Side-chain replacements in a minibinder against a PepSY-like protein

The target is the beta-lactamase-inhibitor-like PepSY-like domain-containing protein of Niastella yeongjuensis.

Target sequence: MEEKIADNVQKKFSKNFPGITGEVWATLRNGYEVVFKNGKVQNRVFLTRKGNIKYQISYYTEAELPADVRKRVKSEFFDYNIFCVQEINYNQAKIYLVTLEDKTTWKVLRLDDNEMEVYKEFVKG

Starting binder sequence: NPAEDQAFVLFNDLVLKLIELLDEGADKAVFDAYMRKAREVADSRLDEDIKRRDKSFLDAIESN

Here is the predicted structure of the unmutated complex.
Amino acid sequence: MEEKIADNVQKKFSKNFPGITGEVWATLRNGYEVVFKNGKVQNRVFLTRKGNIKYQISYYTEAELPADVRKRVKSEFFDYNIFCVQEINYNQAKIYLVTLEDKTTWKVLRLDDNEMEVYKEFVKG
Amino acid sequence: NPAEDQAFVLFNDLVLKLIELLDEGADKAVFDAYMRKAREVADSRLDEDIKRRDKSFLDAIESN
Repeated sequence: MEEKIADNVQKKFSKNFPGITGEVWATLRNGYEVVFKNGKVQNRVFLTRKGNIKYQISYYTEAELPADVRKRVKSEFFDYNIFCVQEINYNQAKIYLVTLEDKTTWKVLRLDDNEMEVYKEFVKG
Repeated sequence: NPAEDQAFVLFNDLVLKLIELLDEGADKAVFDAYMRKAREVADSRLDEDIKRRDKSFLDAIESN
């Protein structure tokens, strides 16, 4: 069901994400979800009923991964292919979930400012 | 291509959901329902290499 989004919520969205077009809105029990592409980065933003950002998930590939984060990943997993990055921004904290592939495994790494850990690992085959 | 962009996002969301379901020991029927949806998204991919990778990832998740 398509519903019109309150003007003040739309204004806050436009202020936070200037120049975005083609965004898709969904009304949730306690706010809104807005999905949009910004350059090559896909974004899913969760807003309060008043239009304030609860959190944001950004989806992209290795090309958009910040160089310093990529260096941290490659310092230990240099022979792995980076398949997907999911960047989570919540309460000014930033977490990267980096999905890696080699010949025998899939790994999901979790990184923040200080740490990098193997969150999940699956054997192929 | 907007459909491929949506598939990329949806596939990776479903992978995280499947991982969450494994961690919490969710009911098999719930896990299987999400796995079926993830496989539909993987089958929809236009690039054959990406389709193969998506399916390989799901196979690894399901067998672990």

All structures and changes in binding described here are computed predictions, not measurements.

The first mutant has lysine in place of the binder's Arg53, which lies in helix 3, rests against target Phe83 and forms a salt bridge with target Glu101. With this replacement predicted affinity rises sharply, and the mutant becomes the best design so far. Lysine keeps both interactions and also reaches target Trp106. Binder Ser56 now touches that tryptophan and hydrogen-bonds to it, while binder Asn12 loses contact with target Cys84. The slimmer cation probably lets helix 3 settle closer to the aromatic rings.

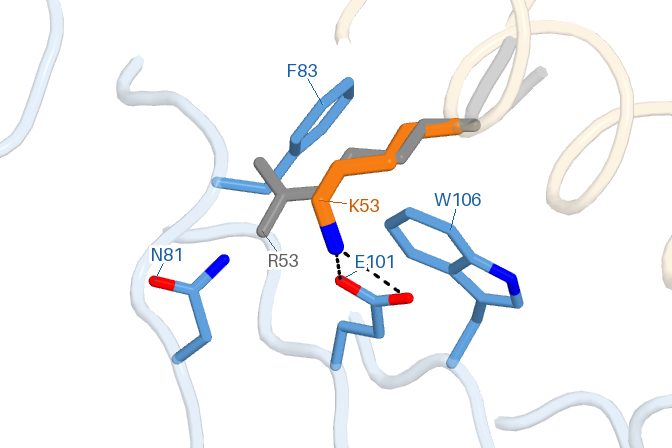
Lysine (orange) in place of Arg53 (gray), with target Asn81, Phe83, Glu101 and Trp106 in blue. Throughout, dashed lines are the polar contacts of just the one model drawn; the description keeps to bonds found in a majority of the models.

The next mutant has arginine in place of that Lys53, beside target Phe83, Glu101 and Trp106, and serine in place of Ala60, which touches target Phe122. If both are introduced, binding is expected to weaken greatly, so neither is kept. Arginine retains the lysine's partners and Ser60 hydrogen-bonds to target Trp106, but binder Ser56 loses its hold on that ring. Undoing the first replacement may be enough to explain the loss.

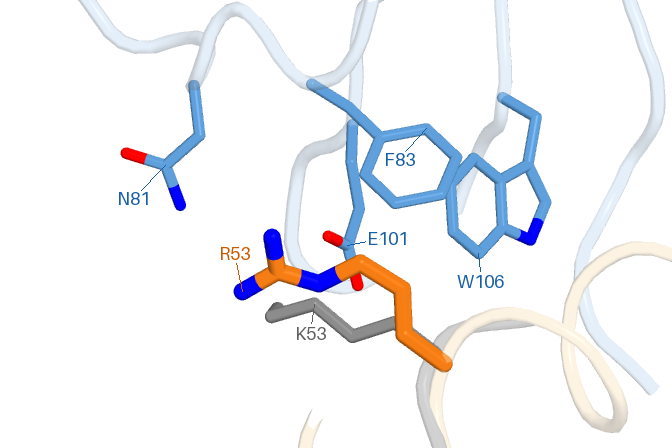
Arginine in place of Lys53, with target Asn81, Phe83, Glu101 and Trp106.

Glutamate in place of Leu22 and arginine in place of Ile61 change two binder residues that meet target Phe122 from helices 1 and 3. Per the model, the pair probably impairs recognition severely, and it is discarded. No reliable bound arrangement emerges. Charged groups are presumably poor substitutes for hydrocarbon around a phenyl ring.

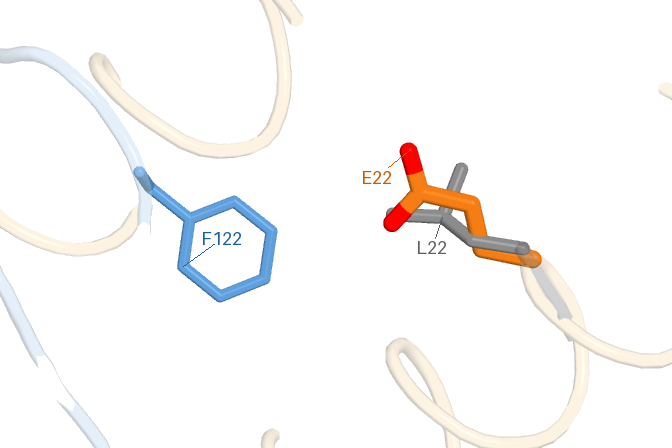
Glutamate in place of Leu22, overlaid on the earlier pose beside target Phe122.

Binder Phe8, in helix 1, lies against target Tyr59, Tyr60 and Cys84, and binder Phe57, in helix 3, against target Thr99, Trp106 and Phe122. Histidine in place of Phe8 with glutamine in place of Phe57 yields a binder predicted to grip far less firmly than the best design so far. Its position on the target is uncertain. Two nonpolar contacts become more polar at once, and either could be responsible.

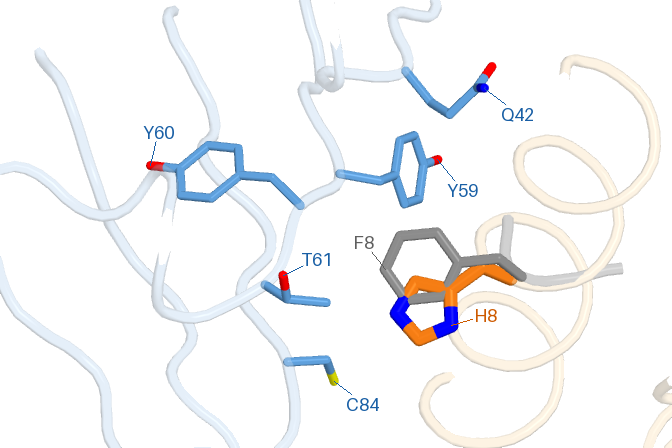
Histidine in place of Phe8, overlaid on the earlier pose near target Tyr59, Tyr60 and Cys84.

Glutamine in place of Ile61 alters just one of the binder's contacts with target Phe122. Once it is in the sequence, predicted affinity is much lower, and isoleucine stays. The model cannot place this mutant with confidence. Since even a neutral amide is costly, position 61 appears to need a hydrophobic side chain.

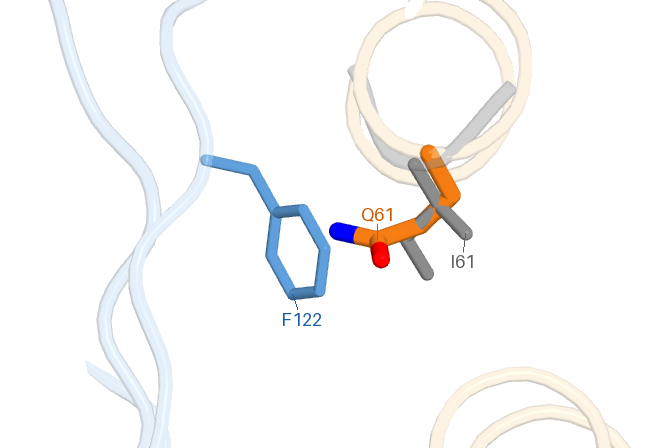
Glutamine in place of Ile61, overlaid on the earlier pose beside target Phe122.

The binder is next modified through tryptophan in place of Phe8, the ring against target Tyr59, Tyr60 and Cys84, and its computed affinity falls. Tryptophan keeps those neighbors and adds target Gln42. Binder Phe11 and Phe57 gain contact with target Phe83, and binder Asn12 with target Cys84, while binder Ser56 no longer nestles against target Trp106. The larger ring may shift the binder, but the contacts do not clearly explain the decline.

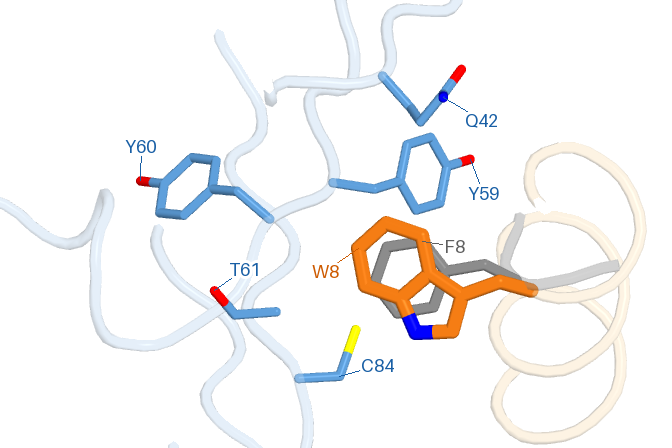
Tryptophan in place of Phe8, with target Gln42, Tyr59, Tyr60 and Cys84.

Glutamine in place of Phe8 takes the ring away from the same target patch around Tyr59. If it is introduced, binding is predicted to weaken greatly, so phenylalanine remains. No dependable complex is obtained. With tryptophan also disfavored, the site seems to select for both nonpolar character and moderate size.

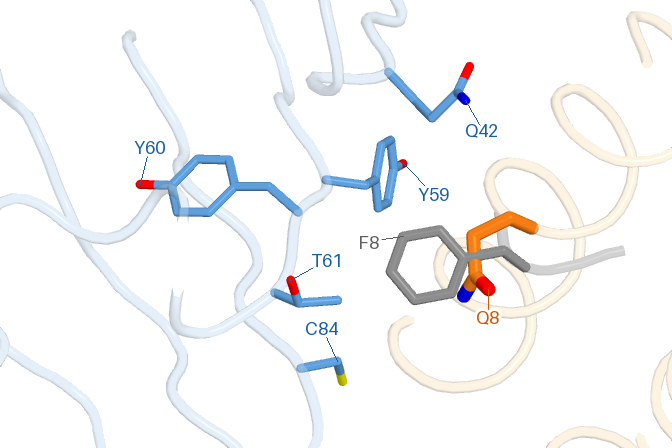
Glutamine in place of Phe8, with target Tyr59, Tyr60, Thr61 and Cys84.

In helix 3, phenylalanine goes in place of Ile50, which has no steady target contact, and leucine in place of Phe57, which touches target Thr99, Trp106 and Phe122. Per the model, the pair probably enhances recognition, and both replacements are carried forward. Phe50 reaches target Phe83, while Leu57 retains only target Trp106. The new meeting of aromatic rings may outweigh the lost packing, or leucine may simply fit more easily.

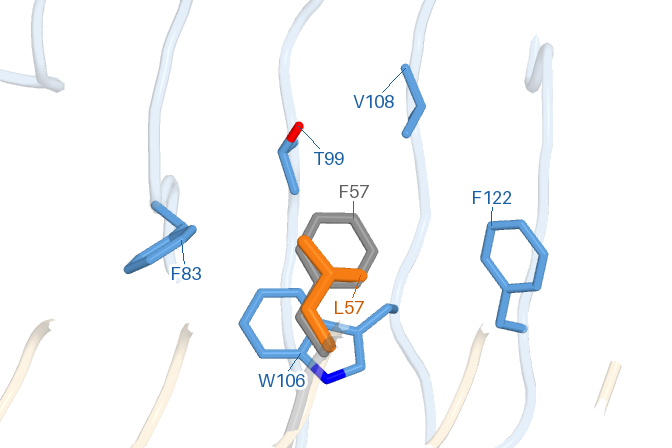
Leucine in place of Phe57, with target Phe83, Thr99, Trp106 and Phe122.

Binder Ile19 lies against target Tyr119, Lys120 and Phe122, and binder Leu57 against target Trp106. Leucine in place of Ile19 with lysine in place of Leu57 yields a binder expected to hold far less firmly than the best design so far. Its binding geometry is unresolved. Burying a charge at position 57 is a plausible cause, although the altered branching at position 19 may contribute.

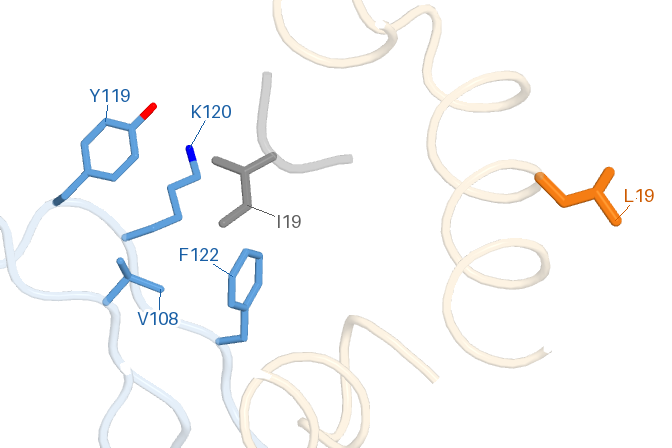
Leucine in place of Ile19, overlaid on the earlier pose near target Tyr119, Lys120 and Phe122.

Leucine in place of Asn12 and arginine in place of Asp13 change neighbors in helix 1. The asparagine touches target Tyr59 and Gln86, while the aspartate pairs with target Arg44 and hydrogen-bonds to Tyr59. Once both replacements are present, modelled affinity is much lower, and they are dropped. There is no trustworthy structure to inspect, but exchanging a salt bridge for two facing arginines would probably be repulsive.

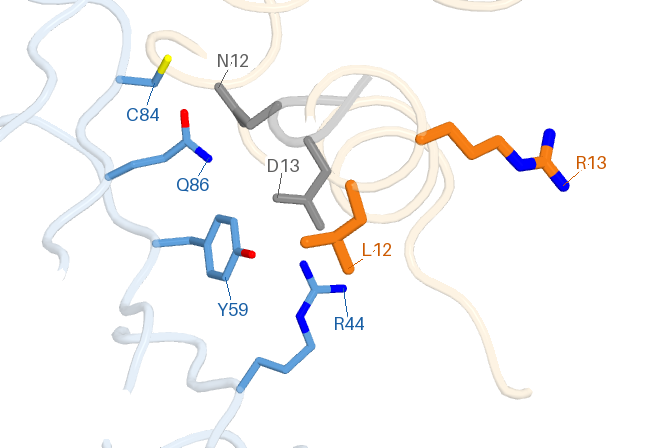
Leucine and arginine in place of Asn12 and Asp13, overlaid on the earlier pose near target Arg44, Tyr59 and Gln86.

Valine goes in place of Phe50, the partner of target Phe83, and asparagine in place of Ala60, which now only grazes target Trp106, Phe122, Val123 and Lys124. With the binder so modified, predicted affinity falls steeply. The model settles on no convincing complex. Valine may be too short to reach Phe83, and asparagine may crowd a space that suits a methyl group.

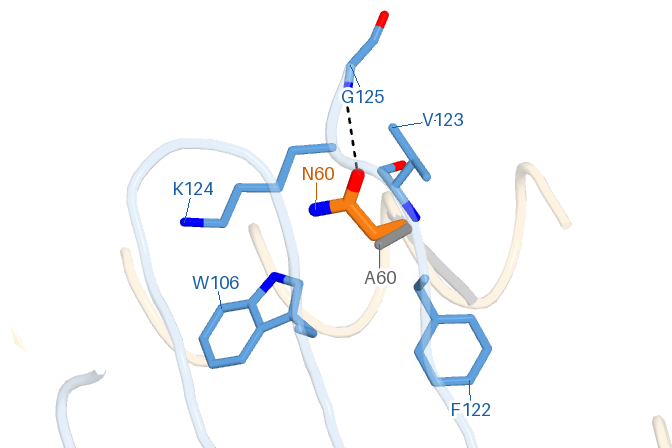
Asparagine in place of Ala60, with target Trp106, Phe122, Val123 and Lys124.

Binder Asp5, in helix 1, forms a salt bridge with target Lys37 and a hydrogen bond with target Gln42, while binder Lys53 meets target Phe83, Glu101 and Trp106. If glutamate is introduced in place of Asp5 and arginine in place of Lys53, binding is expected to weaken. The polar interactions all survive, and only the packing of position 5 against Gln42 is lost. Arginine's earlier showing makes it a suspect, but the two effects cannot be separated.

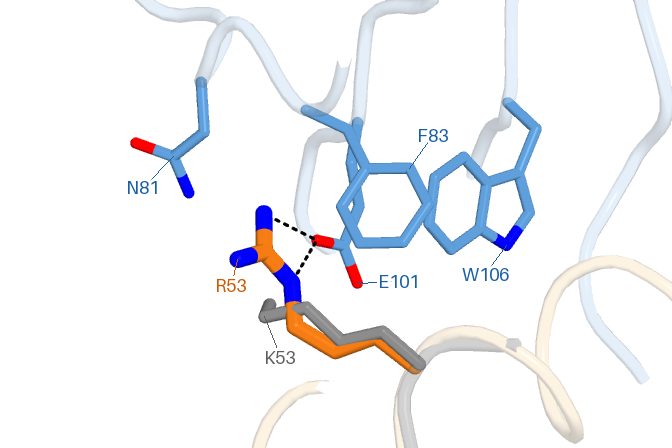
Arginine in place of Lys53, with target Phe83, Glu101 and Trp106.

Alanine goes in place of Leu16, which rests on target Gln86 and Leu97, and proline in place of Asp54, which just brushes target Phe83. Per the model, this combination probably impairs recognition, and it is set aside. Pro54 lies against Phe83, but Ala16 makes no lasting contact and binder Asn12 loses Gln86. A gap beneath helix 1, or strain from proline within helix 3, could account for the result.

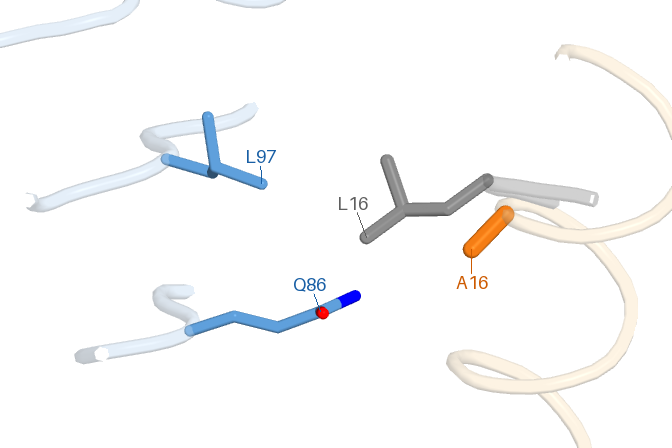
Alanine in place of Leu16, with target Gln86 and Leu97.

Lysine in place of Leu22, a neighbor of target Phe122, yields a binder predicted to grip much less firmly than the best design so far. The lysine finds no stable partner, and binder Asp23 loses its hydrogen bond to target Tyr119. This single replacement suggests that position 22 needs nonpolar packing, in keeping with the earlier mutant that carries glutamate there.

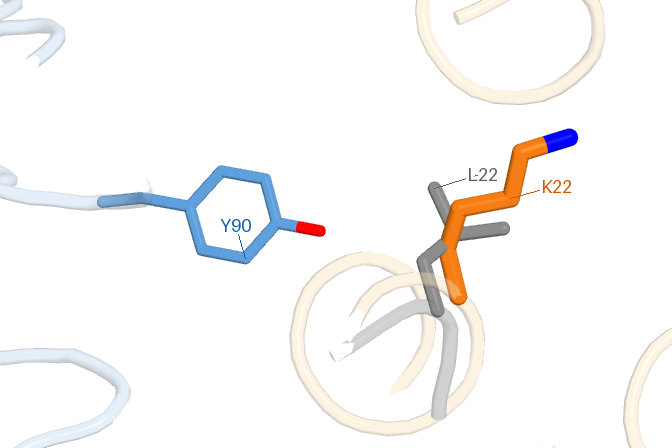
Lysine in place of Leu22 near target Tyr90, with the earlier binder overlaid on the new pose.

Tryptophan goes in place of Asp5, the partner of target Lys37 and Gln42, and aspartate in place of Asn12, beside target Tyr59 and Gln86. Once these are in the sequence, computed affinity is far lower, and neither is retained. The mutant's placement is too doubtful to assign contacts. Tryptophan cannot form the salt bridge, and a carboxylate at position 12 may be costly to remove from water.

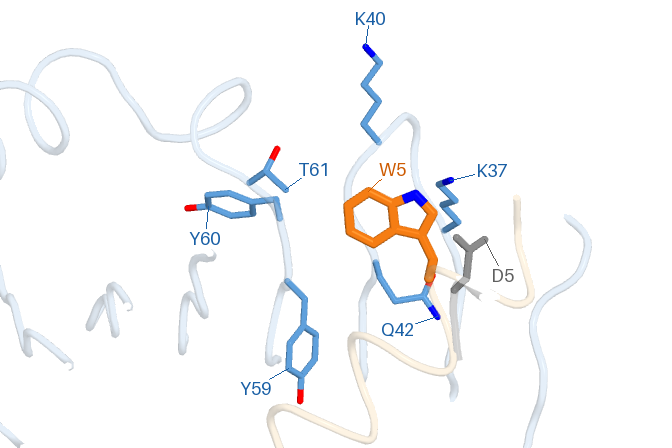
Tryptophan in place of Asp5, with target Lys37, Lys40, Gln42 and Tyr59.

Isoleucine goes in place of Asn12, again beside target Tyr59 and Gln86, and serine in place of Asp54, at the fringe of target Phe83. Through these replacements predicted affinity rises, and the mutant becomes the best design so far. Ile12 lies against target Tyr59 and Cys84, binder Phe11 gains contact with Phe83, and Ser54 remains peripheral. Better hydrophobic packing along helix 1 is a likely reason, though serine may share the credit.

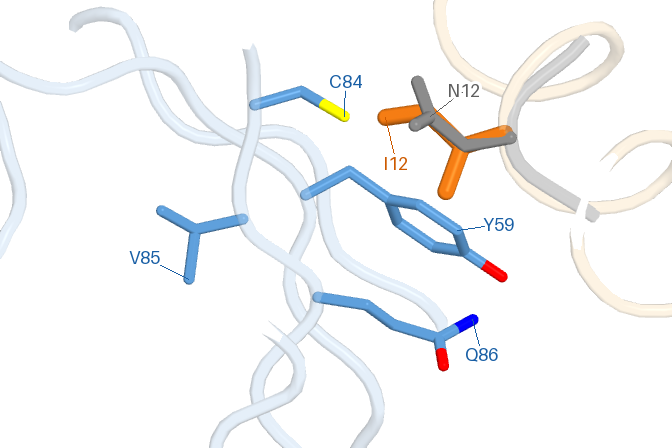
Isoleucine in place of Asn12, with target Tyr59, Cys84, Val85 and Gln86.

Binder Leu16 touches target Gln86 and Leu97, while binder Asp23 hydrogen-bonds to target Tyr119 and pairs with target Lys120. If valine is introduced in place of Leu16 and glutamate in place of Asp23, predicted binding stays about the same, and the pair is not adopted. Valine scarcely reaches the leucine's partners. Glutamate keeps the hydrogen bond and trades the salt bridge for packing against Tyr119 and Lys120, so gains and losses may cancel.

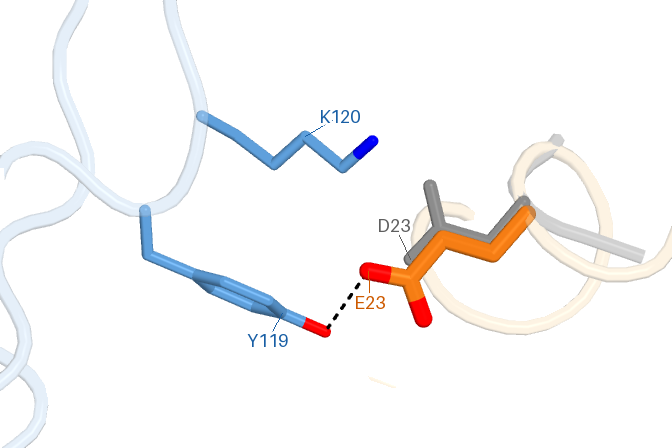
Glutamate in place of Asp23, with target Tyr119 and Lys120.

Isoleucine goes in place of Leu22 and aspartate in place of the terminal Asn64. Both old residues touch target Phe122, and the asparagine also hydrogen-bonds to the backbone of target Val123. Per the model, recognition probably remains intact, and the best design so far is unchanged. Both new residues still meet Phe122, although the hydrogen bond disappears. Preserving the packing around that ring appears to be sufficient.

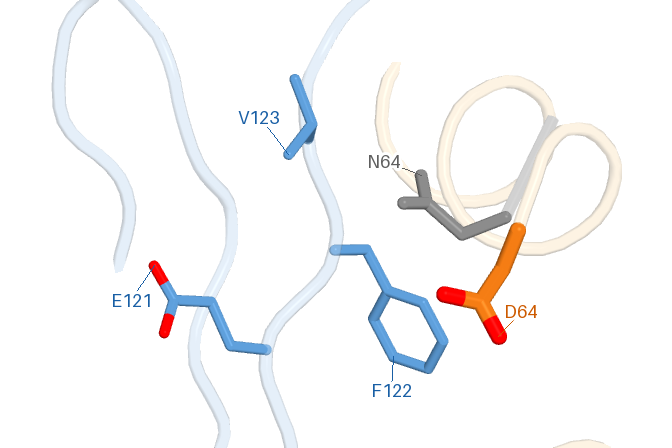
Aspartate in place of Asn64, with target Glu121, Phe122 and Val123.

The best design overall carries the replacements Ile12, Phe50, Lys53, Ser54 and Leu57, and is predicted to bind far better than the starting binder.

Final binder sequence: NPAEDQAFVLFIDLVLKLIELLDEGADKAVFDAYMRKAREVADSRLDEDFKRKSKSLLDAIESN

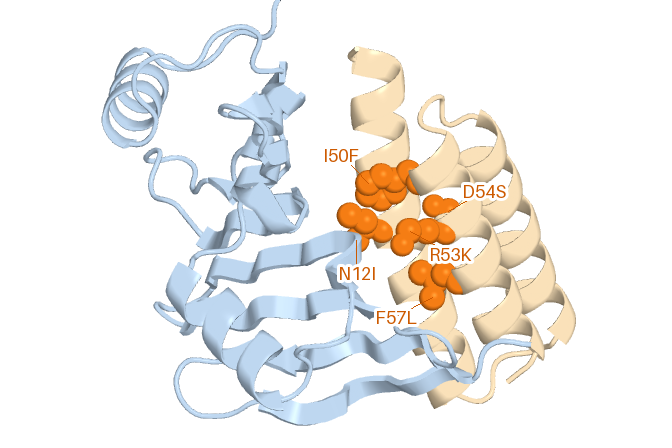
The final complex, with the target pale blue, the binder pale orange and the side chains that differ from the start as orange spheres.

The predictions favor a binder that lays nonpolar side chains from helices 1 and 3 across the target's strands. Binder Phe8 and Ile12 cover target Tyr59 and Cys84, binder Phe11 and Phe50 meet target Phe83, binder Leu16 rests on target Leu97, and binder Leu57 on target Trp106. Binder Ile19, Leu22 and Ile61 gather around target Phe122. Single replacements give the firmest support to phenylalanine at position 8, aliphatic residues at 22 and 61, and lysine over arginine at 53, where the side chain pairs with target Glu101. The favored designs also keep binder Asp5, Asp13 and Asp23 opposite target Lys37, Arg44 and Lys120, and binder Ser56 hydrogen-bonded to target Trp106.

The predictions disfavor glutamine at binder positions 8 and 61, lysine at 22 and a larger ring at 8. Less certainly, since the evidence comes from paired replacements, they argue against losing the acids at 5 and 13, putting a polar residue at 57, or enlarging Ala60. Modest changes that preserve the chemistry at positions 16, 22 and 23 appear to be tolerated.